Target, a Flavobacterium protein containing a bacteriophage CI repressor helix-turn-helix domain (possibly just one domain is shown): MNDATSRFLDVYEYLKTKKIVKNSRDFANELNISTSLFTEISKKRTNAGMIPIQNLIKKYKDIDANWLLTGEGSMIKNSSIEININYKELAEARLEIISLKDEKIEWLNKELKKKKGL

Starting nanobody: QVQLVESGGGLVQTGDSLRLSCAASGRTLSDLISGWFRQAPGKERELVAAIRSDEGTTYYADFAKGRFTISRDNAKNMLYLRMSSLKPEDTAVYYCAADDLDNDDFKAEYFDYWGQGTQVTVSS

The target site comprises helical residues Ser24, Arg25, Thr35, Ser36, Phe38, Thr39, Glu40, Ser42 and Lys43, plus loop residues Lys22, Asn23 and Arg45. The nanobody's CDR2 faces target Lys22 and Arg25, while CDR3 supplies most of the contact. Numbering is sequential along each chain, not by an antibody scheme. All structures and binding effects here come from computer prediction, not from experiments.

The first variant pairs Asp104→Asn with Asp105→Gly in the binder and is predicted to weaken binding. These aspartates hydrogen-bond to target Thr35 and Ser36, respectively. Disturbing those bonds may be the cost, but the variant cannot be placed reliably, so its contacts are unknown.

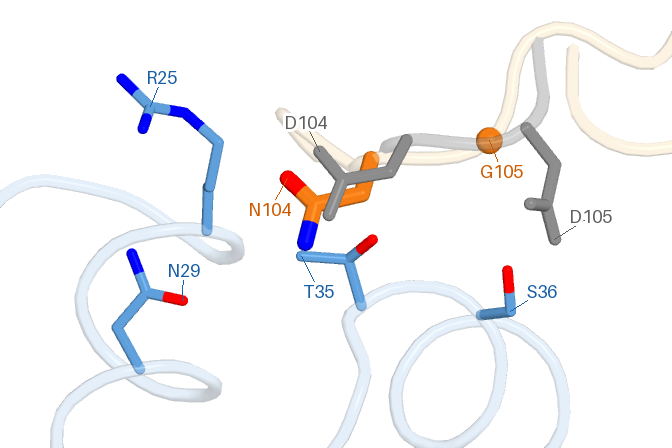
Asp104→Asn and Asp105→Gly overlaid on the earlier pose near target Thr35 and Ser36, with old side chains gray, new ones orange and target residues blue. Only one of the repeated predictions is pictured each time, with dashes for its possible hydrogen bonds; the discussion ignores those that don't recur across predictions.

With Asp54→Gln and Asp104→Tyr, again on the starting design, predicted affinity decreases. Glutamine lacks the charge that pairs Asp54 with target Lys22, and tyrosine adds bulk beside target Thr35. Either could hurt, and there is no trustworthy pose to inspect.

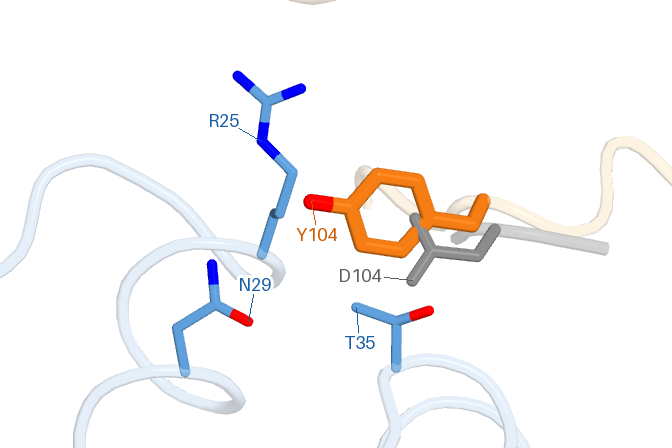
Asp104→Tyr with target Arg25, Asn29 and Thr35.

Combining Asp102→Val and Asn103→Leu is predicted to stabilize the complex, making this the running best. Val102 gives up a salt bridge to target Arg25 but rests against that residue and Asn23, keeping the backbone hydrogen bond to target Ser24. Leu103 settles onto target Thr39, which the asparagine only grazed. Added nonpolar contact plausibly outweighs the lost charge pair, though neither edit can be credited alone.

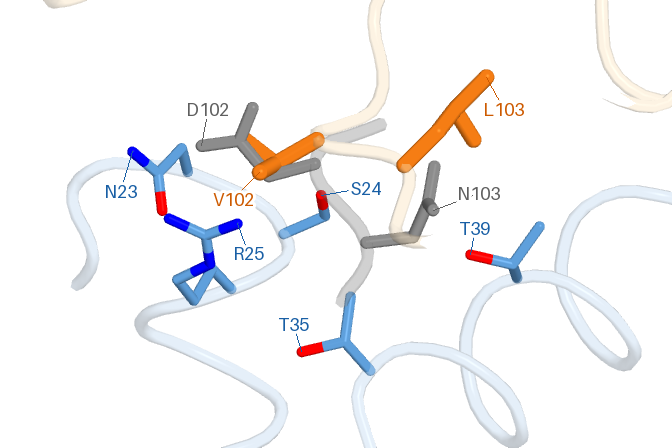
Asp102→Val and Asn103→Leu with target Asn23, Ser24, Arg25 and Thr39.

Next, Leu101→Tyr with Val102→Ile is predicted to weaken binding greatly. Leu101 nestles among target Ser24, Thr39 and Lys43, with Val102 alongside. Both replacements are larger, so crowding is a reasonable guess, although the model finds no dependable placement.

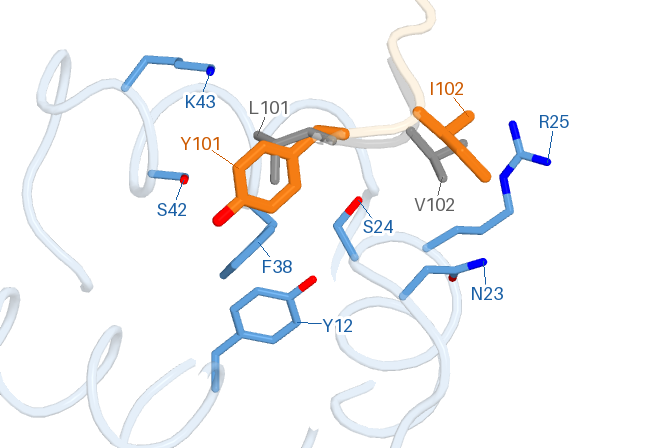
Leu101→Tyr and Val102→Ile overlaid on the earlier pose near target Ser24, Arg25 and Lys43.

Predicted affinity decreases sharply with Asp104→Gly and Asp112→Thr. In the running best, Asp104 pairs with target Arg25 and touches Thr35, while Asp112 pairs with target Lys43. The new geometry is uncertain, but removing these acids probably costs attraction to a basic surface.

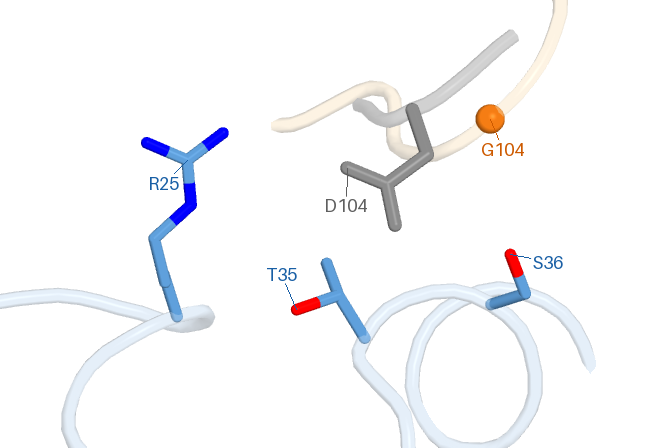
Asp104→Gly overlaid on the earlier pose near target Arg25, Thr35 and Ser36.

Asp99→Glu plus Tyr110→Lys is predicted to destabilize the complex severely. Asp99 forms a salt bridge with target Lys43. Tyr110 lies against target Thr39, Glu40, Lys43 and Arg45, hydrogen-bonding to Glu40. No clear pose emerges, so the longer acid and the lost ring both remain suspects.

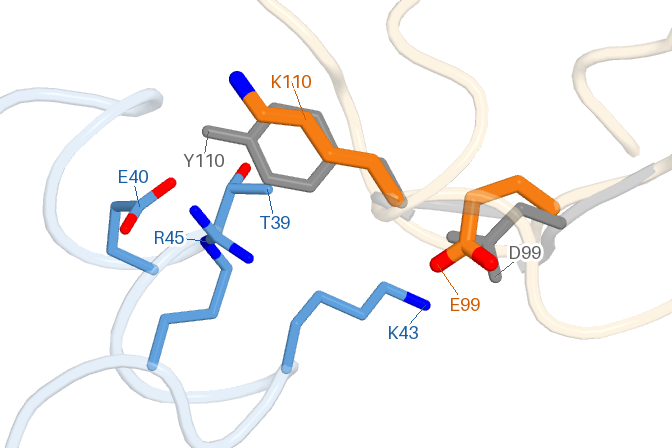
Asp99→Glu and Tyr110→Lys overlaid on the earlier pose near target Glu40, Lys43 and Arg45.

With Ile33→Glu in CDR1 and Asp105→Glu, predicted affinity increases, and both edits carry forward. Neither position touches the target consistently before or after, and packing is lost between Leu103 and target Thr39 and between Glu109 and target Arg45. The contacts do not explain this gain, though extra negative charge might help at a distance.

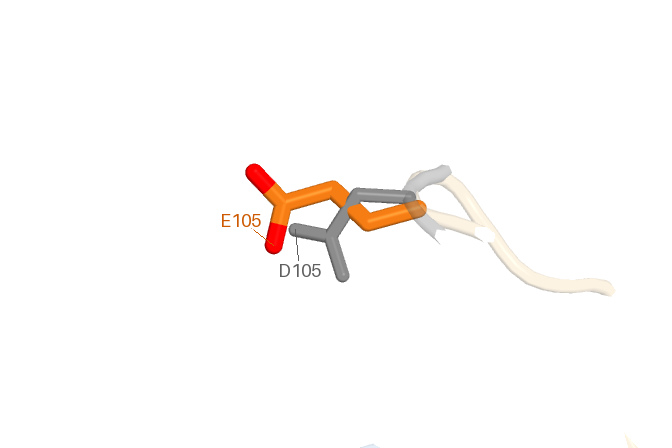
Asp105→Glu, with no target residue near enough to draw.

Ser34→Thr together with Arg52→Asp is predicted to strengthen binding and becomes the running best. Arg52 held a positive charge near target Arg25, whereas Asp52 forms a salt bridge with it. Binder Asp54 also gains bonds to target Asn23 and Arg25, and Leu101 regains contact with target Ser42. Turning repulsion into attraction is the likeliest explanation, since position 34 makes no lasting contact, but the edits are not tested separately.

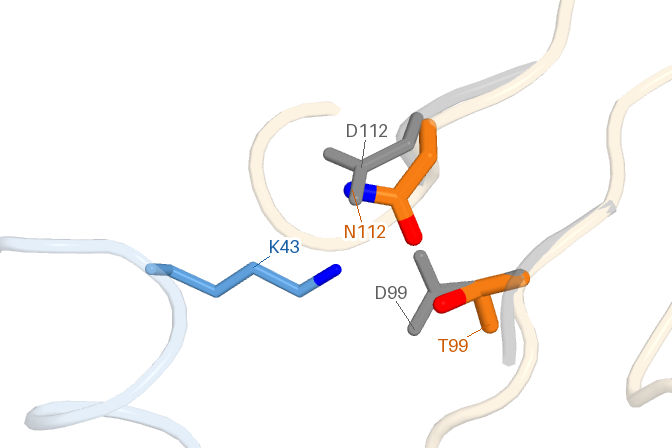
Asp99→Thr and Asp112→Asn overlaid on the earlier pose near target Lys43.

That pair, Asp99→Thr and Asp112→Asn, is tried just before the edits at 34 and 52, on the design carrying Glu33 and Glu105, and is predicted to weaken binding greatly. Both aspartates form salt bridges with target Lys43, which neutral replacements cannot do. This probably explains the loss, although the pose is unresolved. The running best instead takes up Ser34→Thr and Arg52→Asp.

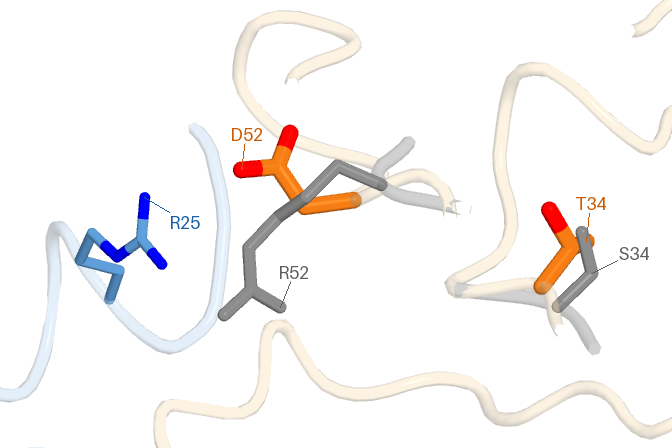
Ser34→Thr and Arg52→Asp with target Arg25.

On that running best, Leu101→Phe with Val102→Asp is predicted to destabilize the complex substantially. Leu101 fits among target Ser24, Thr39, Ser42 and Lys43, and Val102 covers target Asn23 and Arg25. A rigid ring may fit poorly, and aspartate offers less nonpolar surface, but no reliable pose is available to check either idea.

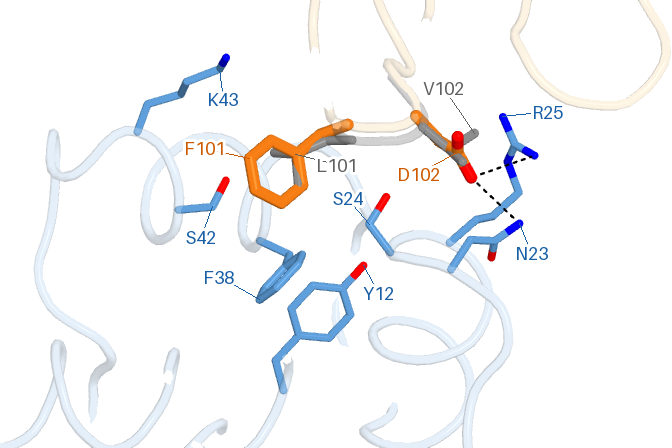
Leu101→Phe and Val102→Asp with target Ser24, Arg25, Phe38 and Ser42.

For Asp99→Glu with Asp100→Gln, predicted affinity decreases steeply. Glu99 keeps the salt bridge to target Lys43, and position 100 has no persistent contact either way. Elsewhere, Asp54 loses its bonds to target Lys22 and Asn23, and Leu101 leaves target Ser24. The edits may reshape CDR3 and shift how the nanobody sits.

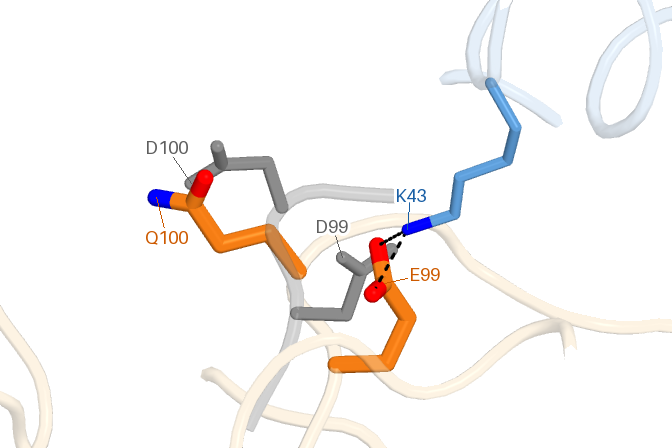
Asp99→Glu and Asp100→Gln with target Lys43.

The variant carrying Tyr110→Lys and Asp112→Glu is predicted to weaken binding by a wide margin. Glu112 still pairs with target Lys43. Lys110 gains a salt bridge to target Glu40, but loses the tyrosine's packing and hydrogen bonds and approaches the positive target Arg45. Leu101 and Leu103 lose packing too, suggesting that the new charge pair cannot compensate for a looser fit.

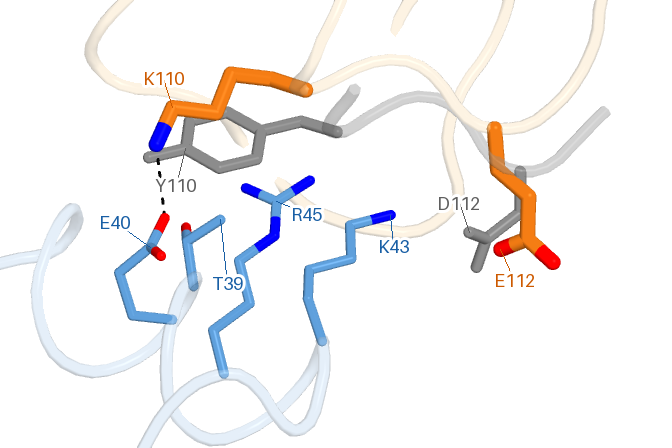
Tyr110→Lys and Asp112→Glu with target Thr39, Glu40, Lys43 and Arg45.

With Val102→Asp and Tyr110→Asp, predicted affinity decreases. Asp102 keeps the valine's contacts and adds hydrogen bonds to target Ser24 and Arg25, although Asp54 loses its bridge to that arginine. Asp110 pairs with target Arg45 but sits near the negative Glu40, and the ring's packing is gone. With opposite target charges so close together, either charge at 110 seems to meet some repulsion.

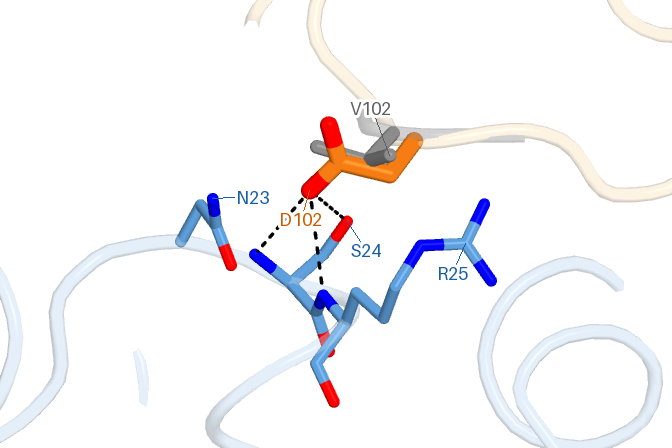
Val102→Asp with target Asn23, Ser24 and Arg25.

The single edit Glu55→Asp is predicted to stabilize the complex and is kept. Glu55 paired with target Lys22 at the start but has no stable partner by now, and Asp55 only brushes target Arg25. The shorter acid may position its charge better, though so faint a contact explains little.

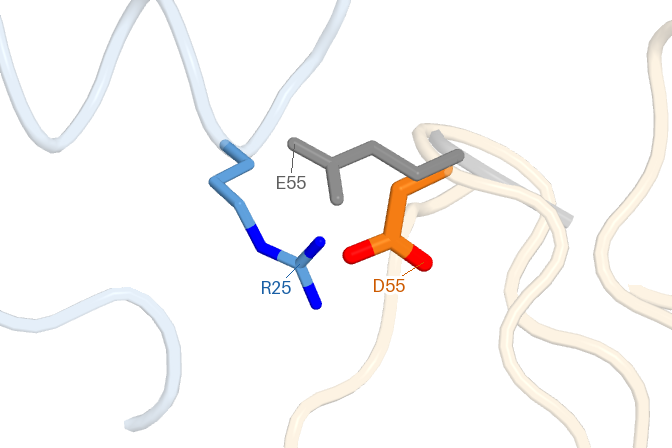
Glu55→Asp near target Arg25, with the old binder overlaid on the new pose.

Leu101→Tyr with Val102→Arg is predicted to weaken binding dramatically. Tyr101 reaches target Tyr12 and Phe38 but abandons Thr39 and Lys43. Arg102 retains the valine's contacts while bringing positive charge beside target Arg25, which loses its salt bridge to binder Asp104. Displaced packing and repulsion could both contribute.

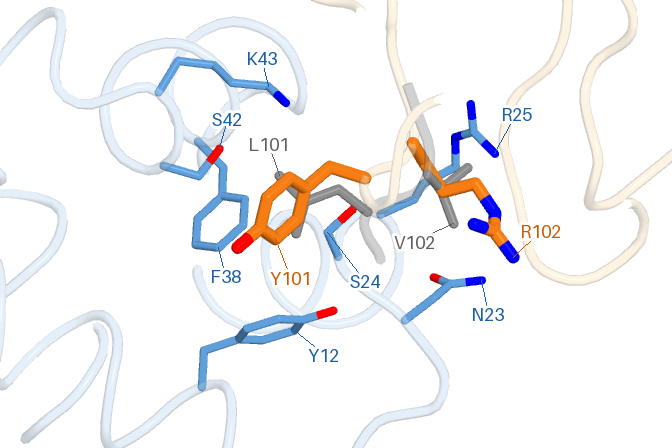
Leu101→Tyr and Val102→Arg with target Tyr12, Arg25, Phe38 and Lys43.

Tyr110→Lys alone is predicted to destabilize the complex. Lysine keeps the backbone hydrogen bond to target Lys43 and pairs with Glu40, but sits near target Arg45 and loses the ring's contact with Thr39 and Glu40. Leu101 and Leu103 again lose some packing. This isolates position 110 and suggests that tyrosine's fit is worth more than the salt bridge.

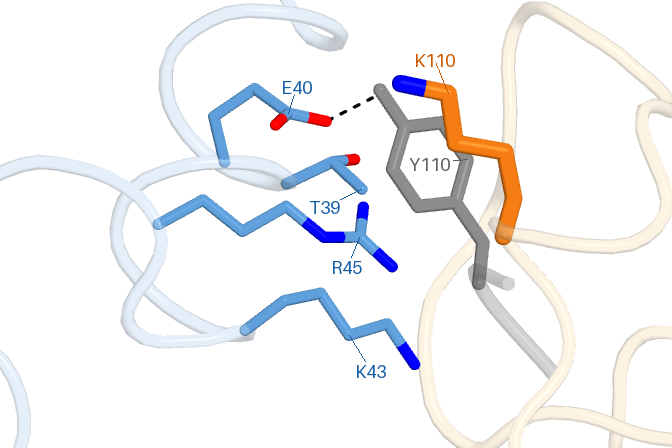
Tyr110→Lys with target Thr39, Glu40, Lys43 and Arg45.

The overall best is the variant that adds Glu55→Asp to Ile33→Glu, Ser34→Thr, Arg52→Asp, Asp102→Val, Asn103→Leu and Asp105→Glu. Its predicted affinity is far higher than the starting design's, and its interface is modelled with confidence.

Final nanobody: QVQLVESGGGLVQTGDSLRLSCAASGRTLSDLETGWFRQAPGKERELVAAIDSDDGTTYYADFAKGRFTISRDNAKNMLYLRMSSLKPEDTAVYYCAADDLVLDEFKAEYFDYWGQGTQVTVSS

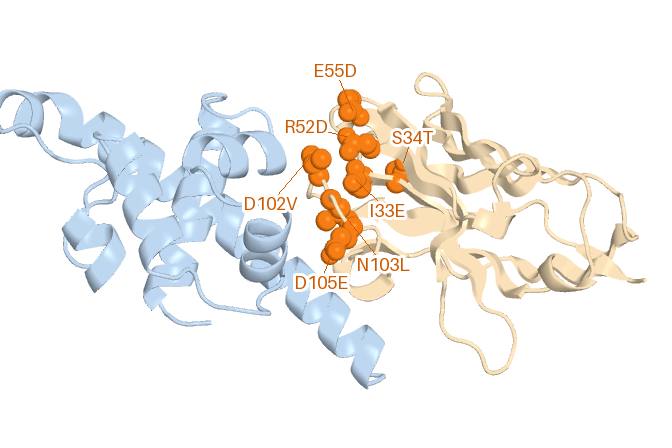
The whole final complex, with the target pale blue, the binder pale orange and side chains that differ from the start as orange spheres.

The predictions favor a binder that surrounds a compact, uncharged CDR3 patch with acids. Binder Asp52, Asp54 and Asp104 gather around target Arg25, with Asp54 also reaching target Lys22 and Asn23, while binder Asp99 and Asp112 hold target Lys43. For packing, they favor aliphatic side chains: Leu101 among target Ser24, Thr39, Ser42 and Lys43, Val102 against target Asn23 and Arg25, and Leu103 on target Thr39. At 110 they favor tyrosine, which covers target Thr39 and hydrogen-bonds to Glu40.

They disfavor positive charge near target Arg25, neutralizing the acids that form salt bridges, aromatic rings at binder position 101 and charged residues at 110. Lengthening Asp99 also looks risky, even when its salt bridge survives. Apart from Glu55→Asp and Tyr110→Lys, these lessons rest on paired edits, so each position's share remains an inference.